The target is the bacterial large ribosomal subunit protein uL29: MKARELQELRQGSSPQDLQEKVQDLKSELFNLRFQLATGQLENPMRIREVKKSIAQIKTILREKELRAFEQ

The starting binder is a 124-residue nanobody (VHH): DVQLVESGGGLVQPGGSLRLSCAYSGSVDFFEIMDWYRQAPGKERELVAGIFSPSRDSADSTNYADSVKGRFTISRDSAKNTVYLQMNSLKPEDTAVYYCNADLTRGGRDYDYWGQGTQVTVSS

Here is the predicted structure of the unmutated complex.
Amino acid sequence: MKARELQELRQGSSPQDLQEKVQDLKSELFNLRFQLATGQLENPMRIREVKKSIAQIKTILREKELRAFEQ
Amino acid sequence: DVQLVESGGGLVQPGGSLRLSCAYSGSVDFFEIMDWYRQAPGKERELVAGIFSPSRDSADSTNYADSVKGRFTISRDSAKNTVYLQMNSLKPEDTAVYYCNADLTRGGRDYDYWGQGTQVTVSS
Repeated sequence: MKARELQELRQGSSPQDLQEKVQDLKSELFNLRFQLATGQLENPMRIREVKKSIAQIKTILREKELRAFEQ
Repeated sequence: DVQLVESGGGLVQPGGSLRLSCAYSGSVDFFEIMDWYRQAPGKERELVAGIFSPSRDSADSTNYADSVKGRFTISRDSAKNTVYLQMNSLKPEDTAVYYCNADLTRGGRDYDYWGQGTQVTVSS
């Protein structure tokens, strides 16, 4: 996920919205692995990109959690 | 740490059935994705079936390799920390060591856990 998209998520998305995005990406990752196994996956790097995006969003979720405790 | 232990393998005739179990234990009591792989002699390990749920309370989604669709069913019992692979209409080409796999991302790190495998032999 691009830095601009991550900044938008930090500023404009609720923890629930971010969790939904994580769930959607995990569902995509789950199905991509079967597409790879059958030779149907056109972009093999998509698996790596999806894994990275999940990690980035989880970092944002942790940041929001820490700020909530400061209030 | 996490430990995966497969069981239920054995020798079965073509057309027969087996149910494999993968029991997991340790510091993690839920995995969002768990998979079965298999490896026949001289071949690469291949993905057979997977089960996904975003949380313990969510419905499971499943997917299968084309070679086993309609014959194999993956399921889990989270109360027993166990994933199952029901294998029906077994064929000689299903002969392989079957492995349970679980992936986890925790604290920004990816963890990949494998069991030791269980042998399935389909032979006349």

The site is a helical surface of uL29 with Phe30, Arg33 and Phe34 in the middle. Glu20, Gln23, Asp24, Lys26 and Ser27 lie along one stretch, and Lys51, Ile54, Lys58 and Arg62 along another. All structures and binding effects described here are predicted by computer, and none has been measured. Nanobody positions are numbered straight along the chain.

In the starting model, the binder's CDR1 forms salt bridges from Glu32 to target Lys26 and from Asp35 to target Arg33. Binder Ile33, Phe52 and Asn63 gather around target Phe30, and framework Leu47 rests against target Arg33 and Phe34. Each variant is built on, and compared with, the best design so far, which I call the baseline.

T105E, in CDR3, increases predicted affinity. Threonine only grazes target Lys58, whereas the longer, negatively charged glutamate forms a salt bridge with it. That pairing is the likely source of the gain, though binder Asp66 also picks up a contact with target Thr38. Glu105 goes into the baseline.

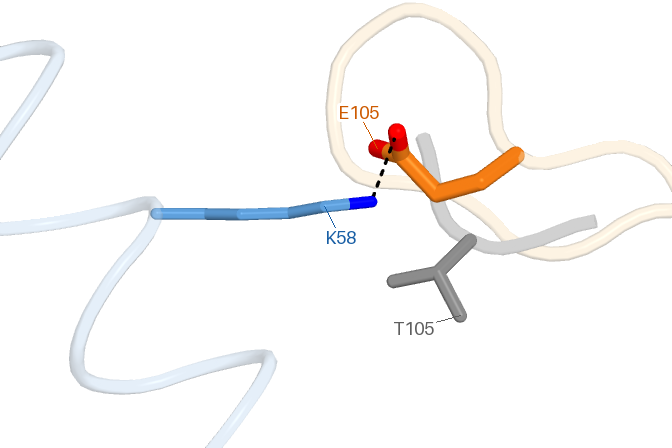
T105E beside Lys58, with the old side chain in gray, the new one in orange and target residues in blue. The close-ups each come from a single predicted structure, whose polar contacts are dashed; the discussion ignores those that don't recur across predictions.

With E105Q, the binder is predicted to bind more weakly. Glutamine has about the same reach and lies against target Ile54 and Lys58, but it cannot form the salt bridge. Hydrogen bonds from binder Tyr37 to target Arg33 and from binder Asn63 to target Asn31 also disappear. The comparison suggests that charge matters here beyond length, and the glutamate stays.

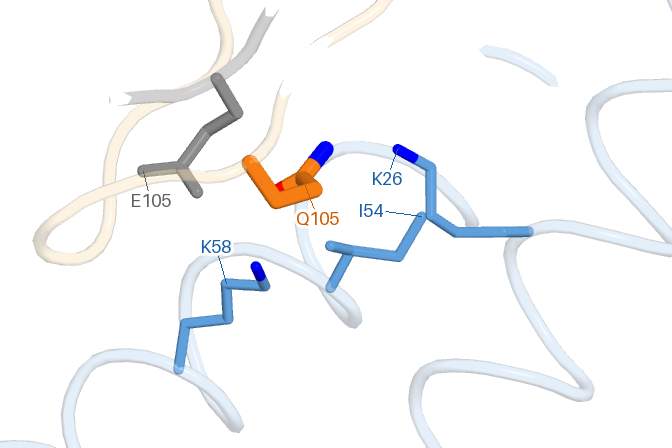
E105Q with target Lys26, Ile54 and Lys58.

Combining G50R in CDR2 with E105I gives a variant that comes out far behind in the prediction. The model finds no reliable binding arrangement, so there are no new contacts to read. Isoleucine gives up the charge that pairs with target Lys58, while arginine adds bulk where Gly50 sits just within reach of target Phe30 and Phe34. Either could be responsible.

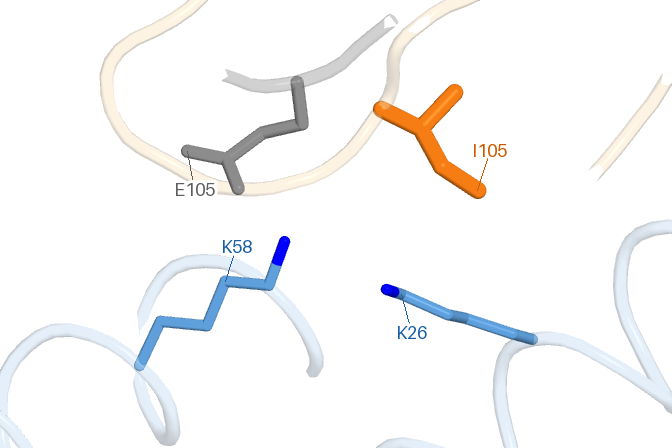
E105I overlaid on the baseline pose, with target Lys26 and Lys58.

The CDR2 pair G50I and F52L is predicted to bind far worse, and the complex cannot be modelled with confidence. In the baseline, the ring of Phe52 covers target Lys26, Ser27 and Phe30. Leucine may cover that surface less well, or a branched side chain at position 50 may crowd the target's phenylalanines.

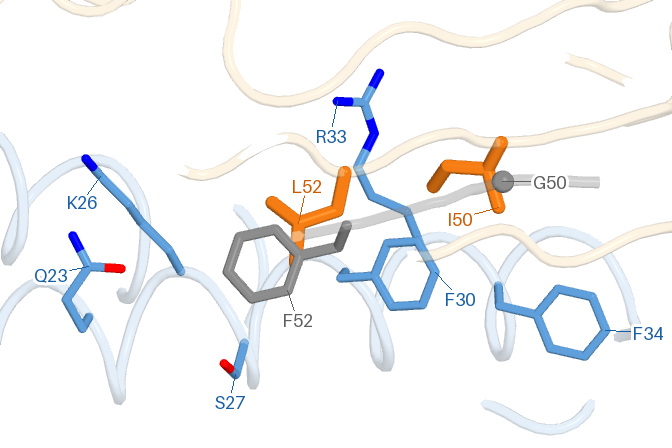
F52L and G50I with target Gln23, Lys26, Ser27, Phe30, Arg33 and Phe34.

P54V, also in CDR2, leaves predicted affinity about the same. Proline and valine both lean against target Gln23, and neither side chain can hydrogen-bond to its amide. The proline ring seems dispensable, but with no gain the baseline keeps it.

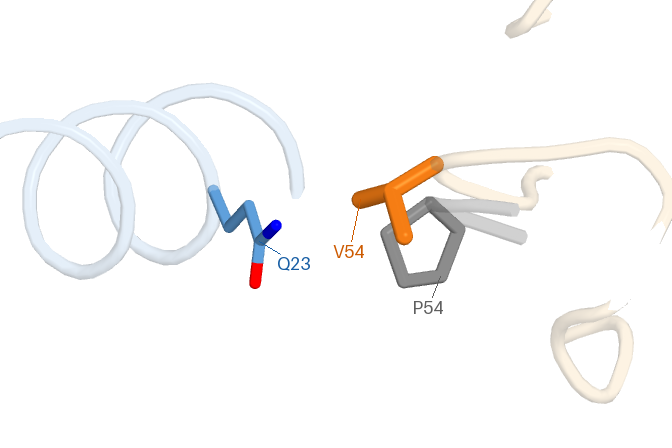
P54V next to target Gln23.

When I33D in CDR1 is paired with P54I, predicted affinity decreases sharply. No trustworthy pose emerges. Aspartate puts a charge where Ile33 makes a hydrophobic contact with target Phe30. Since the similar valine is tolerated at position 54, I suspect the aspartate more, although this variant cannot separate the two.

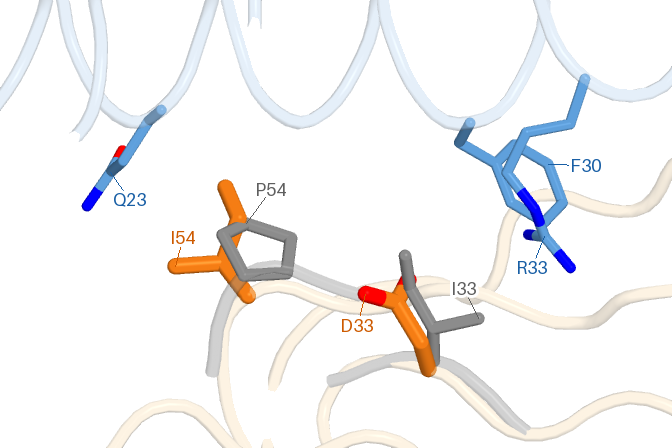
P54I and I33D overlaid on the baseline pose, with target Gln23, Phe30 and Arg33.

The triple substitution D35E, G50W and P54W is far inferior by the score. The model cannot settle on a placement for the binder. Glutamate keeps the charge that pairs with target Arg33 but lengthens the side chain, and the tryptophans add large rings near target Phe30, Phe34 and Gln23. Crowding is a plausible explanation.

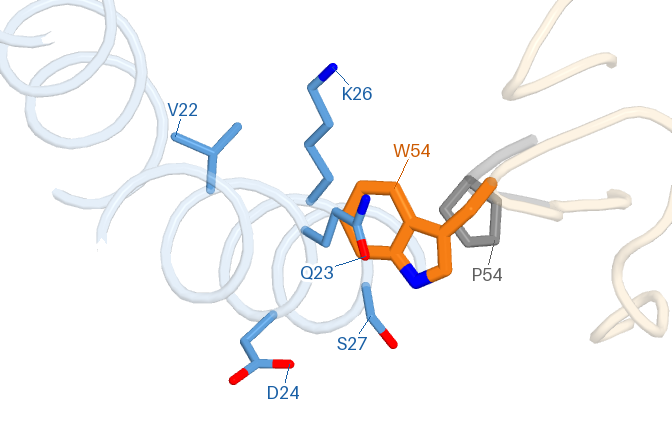
P54W overlaid on the baseline pose, with target Val22, Gln23, Asp24, Lys26 and Ser27.

D35F together with P54D is predicted to bind far more tightly. Position 35 trades its salt bridge to target Arg33 for a ring that nestles against Phe30, Arg33 and Phe34. This makes chemical sense, since an aromatic ring can bury the target's phenylalanines and lie along an arginine without the cost of stripping water from a carboxylate. Asp54, meanwhile, hydrogen-bonds to target Gln23, which proline merely touches.

The neighbors adjust as well. Binder Glu32 gains a hydrogen bond to target Gln23, binder Ile33 reaches target Lys26, and binder Leu47 shifts from target Arg33 to Ala37, while binder Asn63 loses its hydrogen bond to target Asn31. Both substitutions are carried forward, with their individual shares unresolved by this variant.

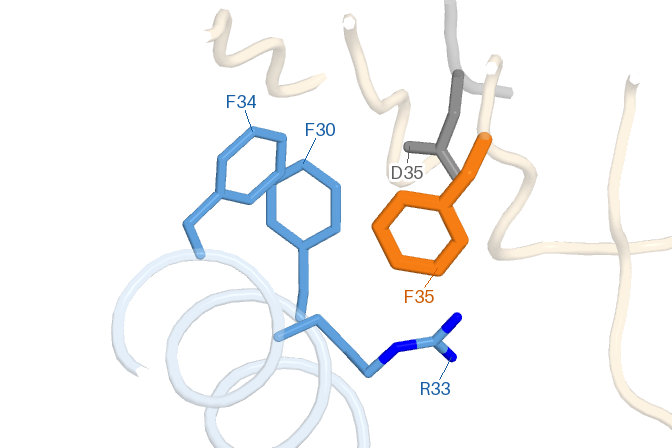
D35F among target Phe30, Arg33 and Phe34.

On that baseline, G50N with D54N is predicted to bind much more weakly. There is no dependable pose to inspect. Asparagine at 54 drops the charge but could in principle still hydrogen-bond to target Gln23. That points tentatively to position 50, where even a modest side chain may not fit beside target Phe30 and Phe34.

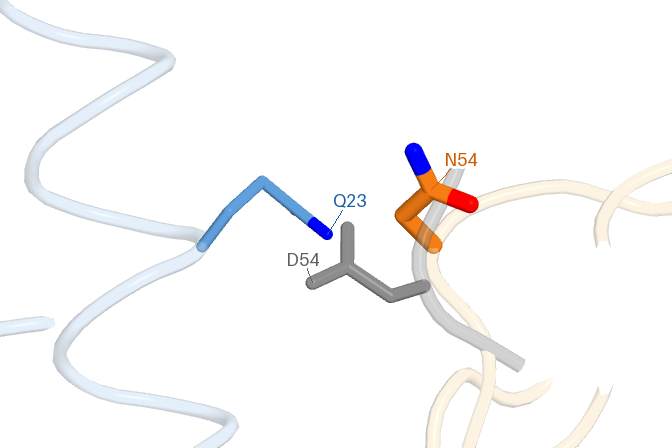
D54N overlaid on the baseline pose, with target Gln23.

F35D, which restores the original aspartate while keeping Asp54, comes out far behind in the prediction. The salt bridge to target Arg33 returns, but the ring's contacts with Phe30 and Phe34 are gone and the binder adopts a different pose. This isolates Phe35 as a major contributor, and it shows that an available salt bridge is not always the best use of a position.

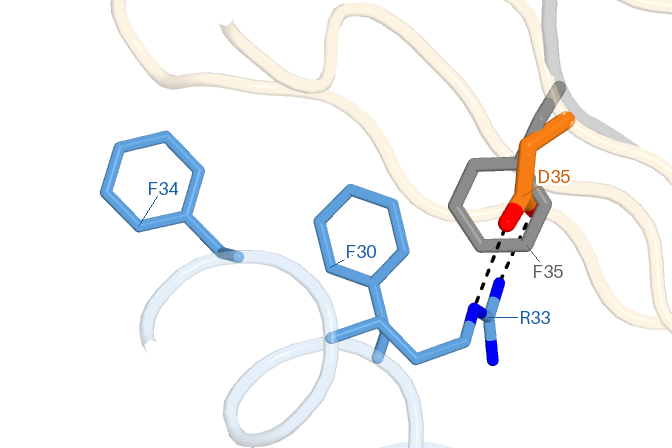
F35D with target Phe30, Arg33 and Phe34.

Predicted affinity is essentially unchanged by I33L. Leucine keeps isoleucine's contacts with target Lys26 and Phe30 and also reaches Leu29. Either aliphatic shape appears to serve, and the baseline retains isoleucine.

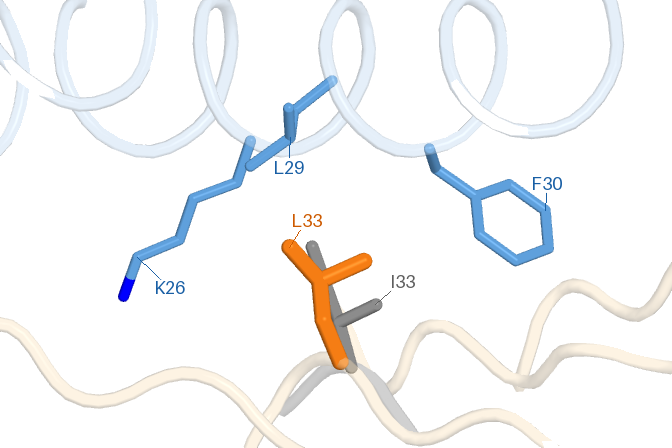
I33L with target Lys26, Leu29 and Phe30.

S55N, in CDR2, comes out level in the prediction. Asparagine makes fuller contact with target Gln23 than serine does, but forms no hydrogen bond with it. The added contact seems to be worth little, and Ser55 stays.

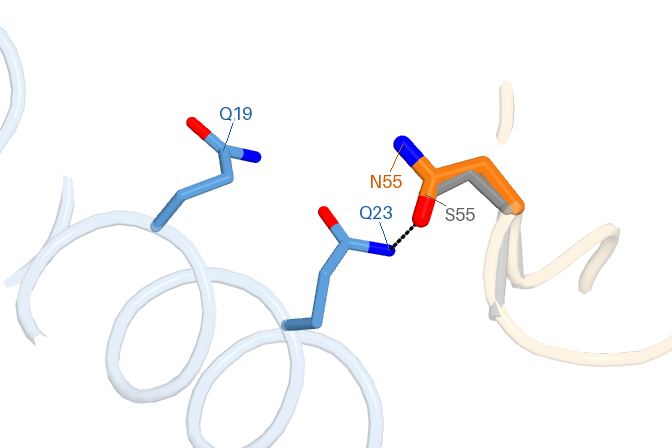
S55N near target Gln19 and Gln23.

The I33F variant is predicted to bind worse. Phenylalanine touches the same target residues as isoleucine, Lys26 and Phe30, but neighboring binder Glu32 loses its hydrogen bond to target Gln23. The larger ring may nudge CDR1 out of position, so being hydrophobic is apparently not enough here.

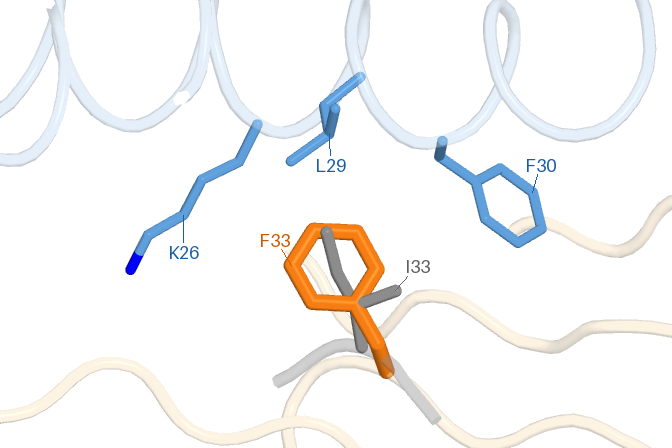
I33F with target Lys26, Leu29 and Phe30.

Making F35I, G50R and R56M at once brings a large decrease in predicted affinity. The model offers no convincing complex, and all three are suspects. The variant removes the ring at 35, fills the space at 50, and replaces CDR2 Arg56, which forms salt bridges with target Glu20 and Asp24, with an uncharged methionine.

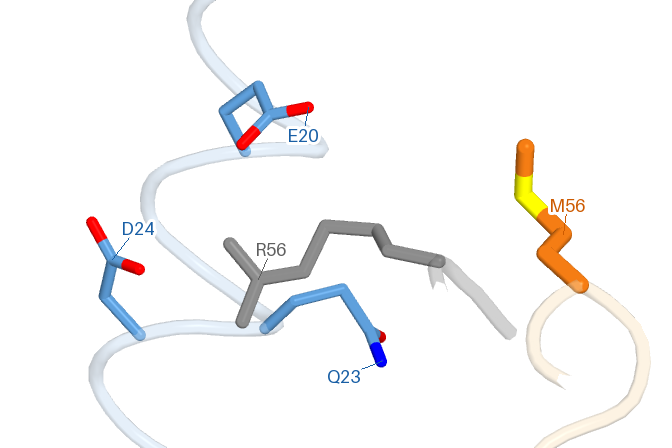
R56M overlaid on the baseline pose, with target Glu20, Gln23 and Asp24.

F31I and I33L in CDR1, joined by D110Y in CDR3, are predicted to bind better. Position 31 has no consistent target contact before or after, and Leu33 meets target Lys26 and Phe30 just as isoleucine does. Tyr110 gives up aspartate's salt bridge to target Lys51, but stays against that lysine and extends to Ile54, a hydrophobic surface suited to a ring.

Because I33L alone makes little difference, tyrosine is the tempting explanation, but it is not isolated, and Ile31 could act through the shape of its loop. All three enter the baseline.

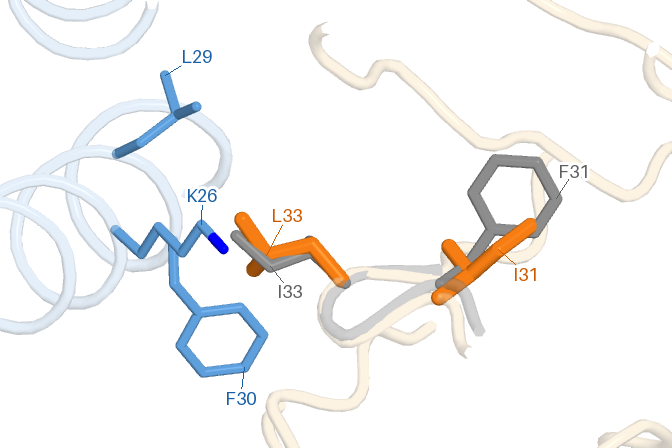
I33L and F31I with target Lys26, Leu29 and Phe30.

The variant carrying D54S, R56P and Y110E ranks as far inferior by the score. Ser54 still touches target Gln23 but without the hydrogen bond. Pro56 makes no steady contact, forfeiting arginine's salt bridges to target Glu20 and Asp24 and its hydrogen bond to the Gln23 backbone. Glu110 stays against target Lys51 without forming a salt bridge and no longer reaches Ile54. The losses at 56 look the most serious, though all three may contribute.

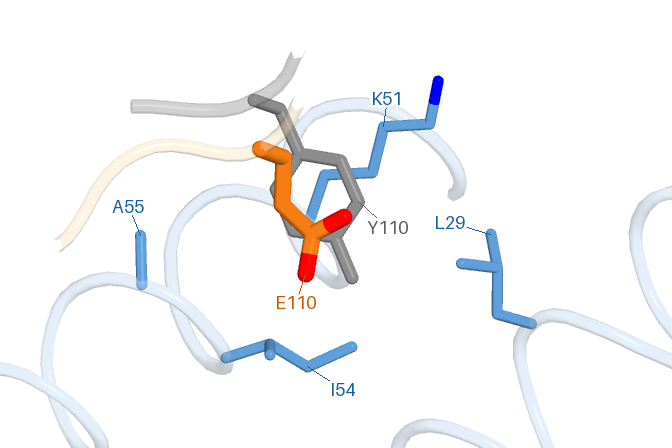
Y110E with target Leu29, Lys51, Ile54 and Ala55.

Applying F35D to the current baseline sharply decreases predicted affinity. This time the model cannot place the binder reliably at all. The changes at 31, 33 and 110 evidently do not make up for removing the ring from target Phe30, Arg33 and Phe34.

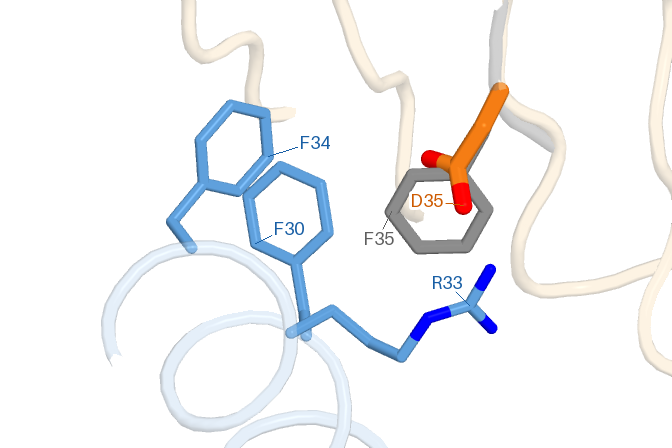
F35D overlaid on the baseline pose, with target Phe30, Arg33 and Phe34.

With G108R and Y110K, both in CDR3, the binder is predicted to bind far worse. Gly108 skims target Ala55, Thr59 and Arg62, and Tyr110 covers target Lys51 and Ile54, but neither replacement holds a steady contact. Binder Glu105 also loses its salt bridge to target Lys58. Repulsion is the likely cause, since the loop now brings added positive charge to a face rich in lysine and arginine.

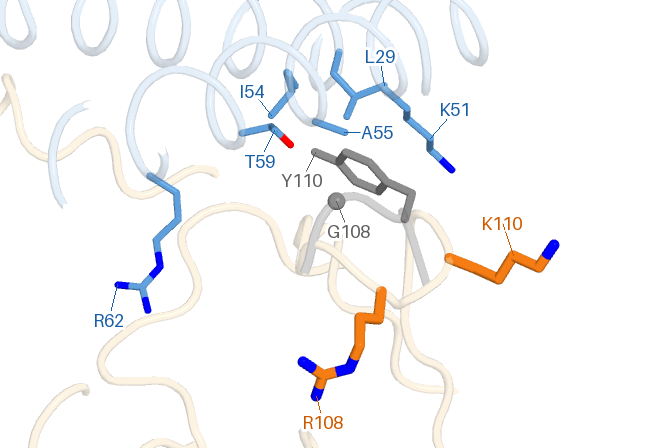
Y110K and G108R with target Leu29, Lys51, Ile54, Ala55, Thr59 and Arg62.

D54G, E105M and Y110F together come out behind in the prediction. Phe110 keeps tyrosine's contacts and adds target Leu29. Met105 lies against target Ile54, Ala55 and Lys58, but lacks the salt bridges that glutamate makes to Lys58 and Arg62 in this baseline. Gly54 loses the hydrogen bond to target Gln23, and binder Arg56 lets go of target Glu20. The extra hydrophobic contact apparently does not repay the polar losses, so the baseline stands.

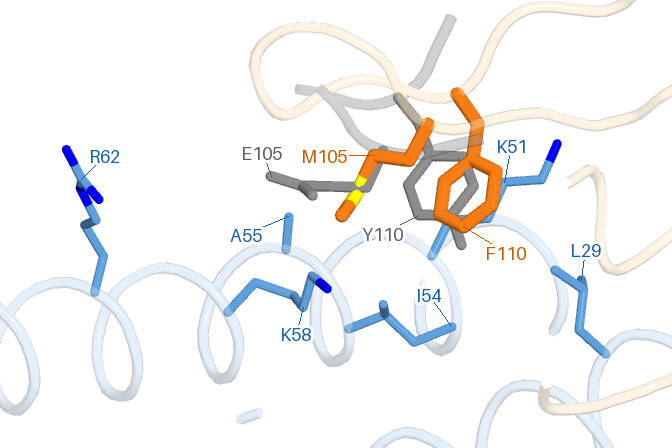
E105M and Y110F with target Leu29, Lys51, Ile54, Ala55, Lys58 and Arg62.

The best design overall carries F31I, I33L, D35F, P54D, T105E and D110Y. It is predicted to bind far more tightly than the starting nanobody, and its interface is modelled with confidence.

Its sequence is: DVQLVESGGGLVQPGGSLRLSCAYSGSVDFIELMFWYRQAPGKERELVAGIFSDSRDSADSTNYADSVKGRFTISRDSAKNTVYLQMNSLKPEDTAVYYCNADLERGGRYYDYWGQGTQVTVSS

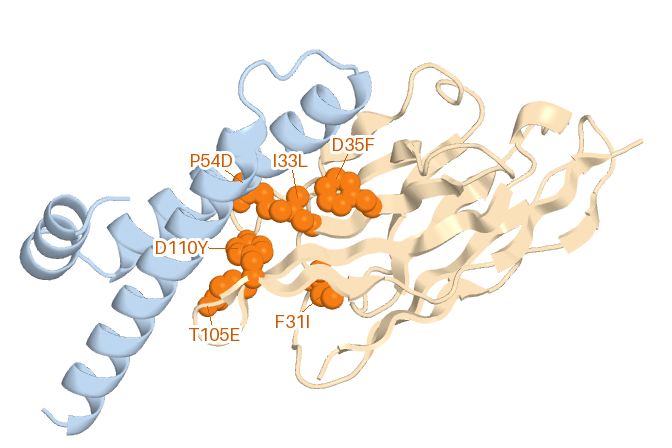
The final complex, with the target in pale blue, the binder in pale orange and the side chains that differ from the start as orange spheres.

For this site on uL29, the predictions favor a hydrophobic center with matched polar groups on either side. The clearest preference is for phenylalanine over aspartate at binder position 35, against target Phe30, Arg33 and Phe34. Binder Tyr37 and Asn101 supply hydrogen bonds to Arg33 instead. Binder Phe52, Leu47 and Asn63 complete the cover over the target's phenylalanines, and position 33 does best with leucine or isoleucine.

On one flank, the favored model has binder Glu32 pairing with target Lys26, binder Asp54 hydrogen-bonding to target Gln23, and binder Arg56 bridging to target Glu20 and Asp24. On the other, CDR3 meets a basic face, with Glu105 pairing with target Lys58 and Arg62, Asp103 with target Lys51, and the ring of Tyr110 lying on target Lys51 and Ile54. Of these flanking positions, only the preference for glutamate at 105 is shown by single substitutions.

The predictions argue against added positive charge in CDR3, neutralizing Glu105, and an aromatic ring at 33. Variants with aspartate at 33 or without Arg56 also fare badly, though other substitutions accompany those changes. Position 50 is safest left as glycine: it is never changed alone, but every variant that gives it a side chain loses a reliable predicted pose.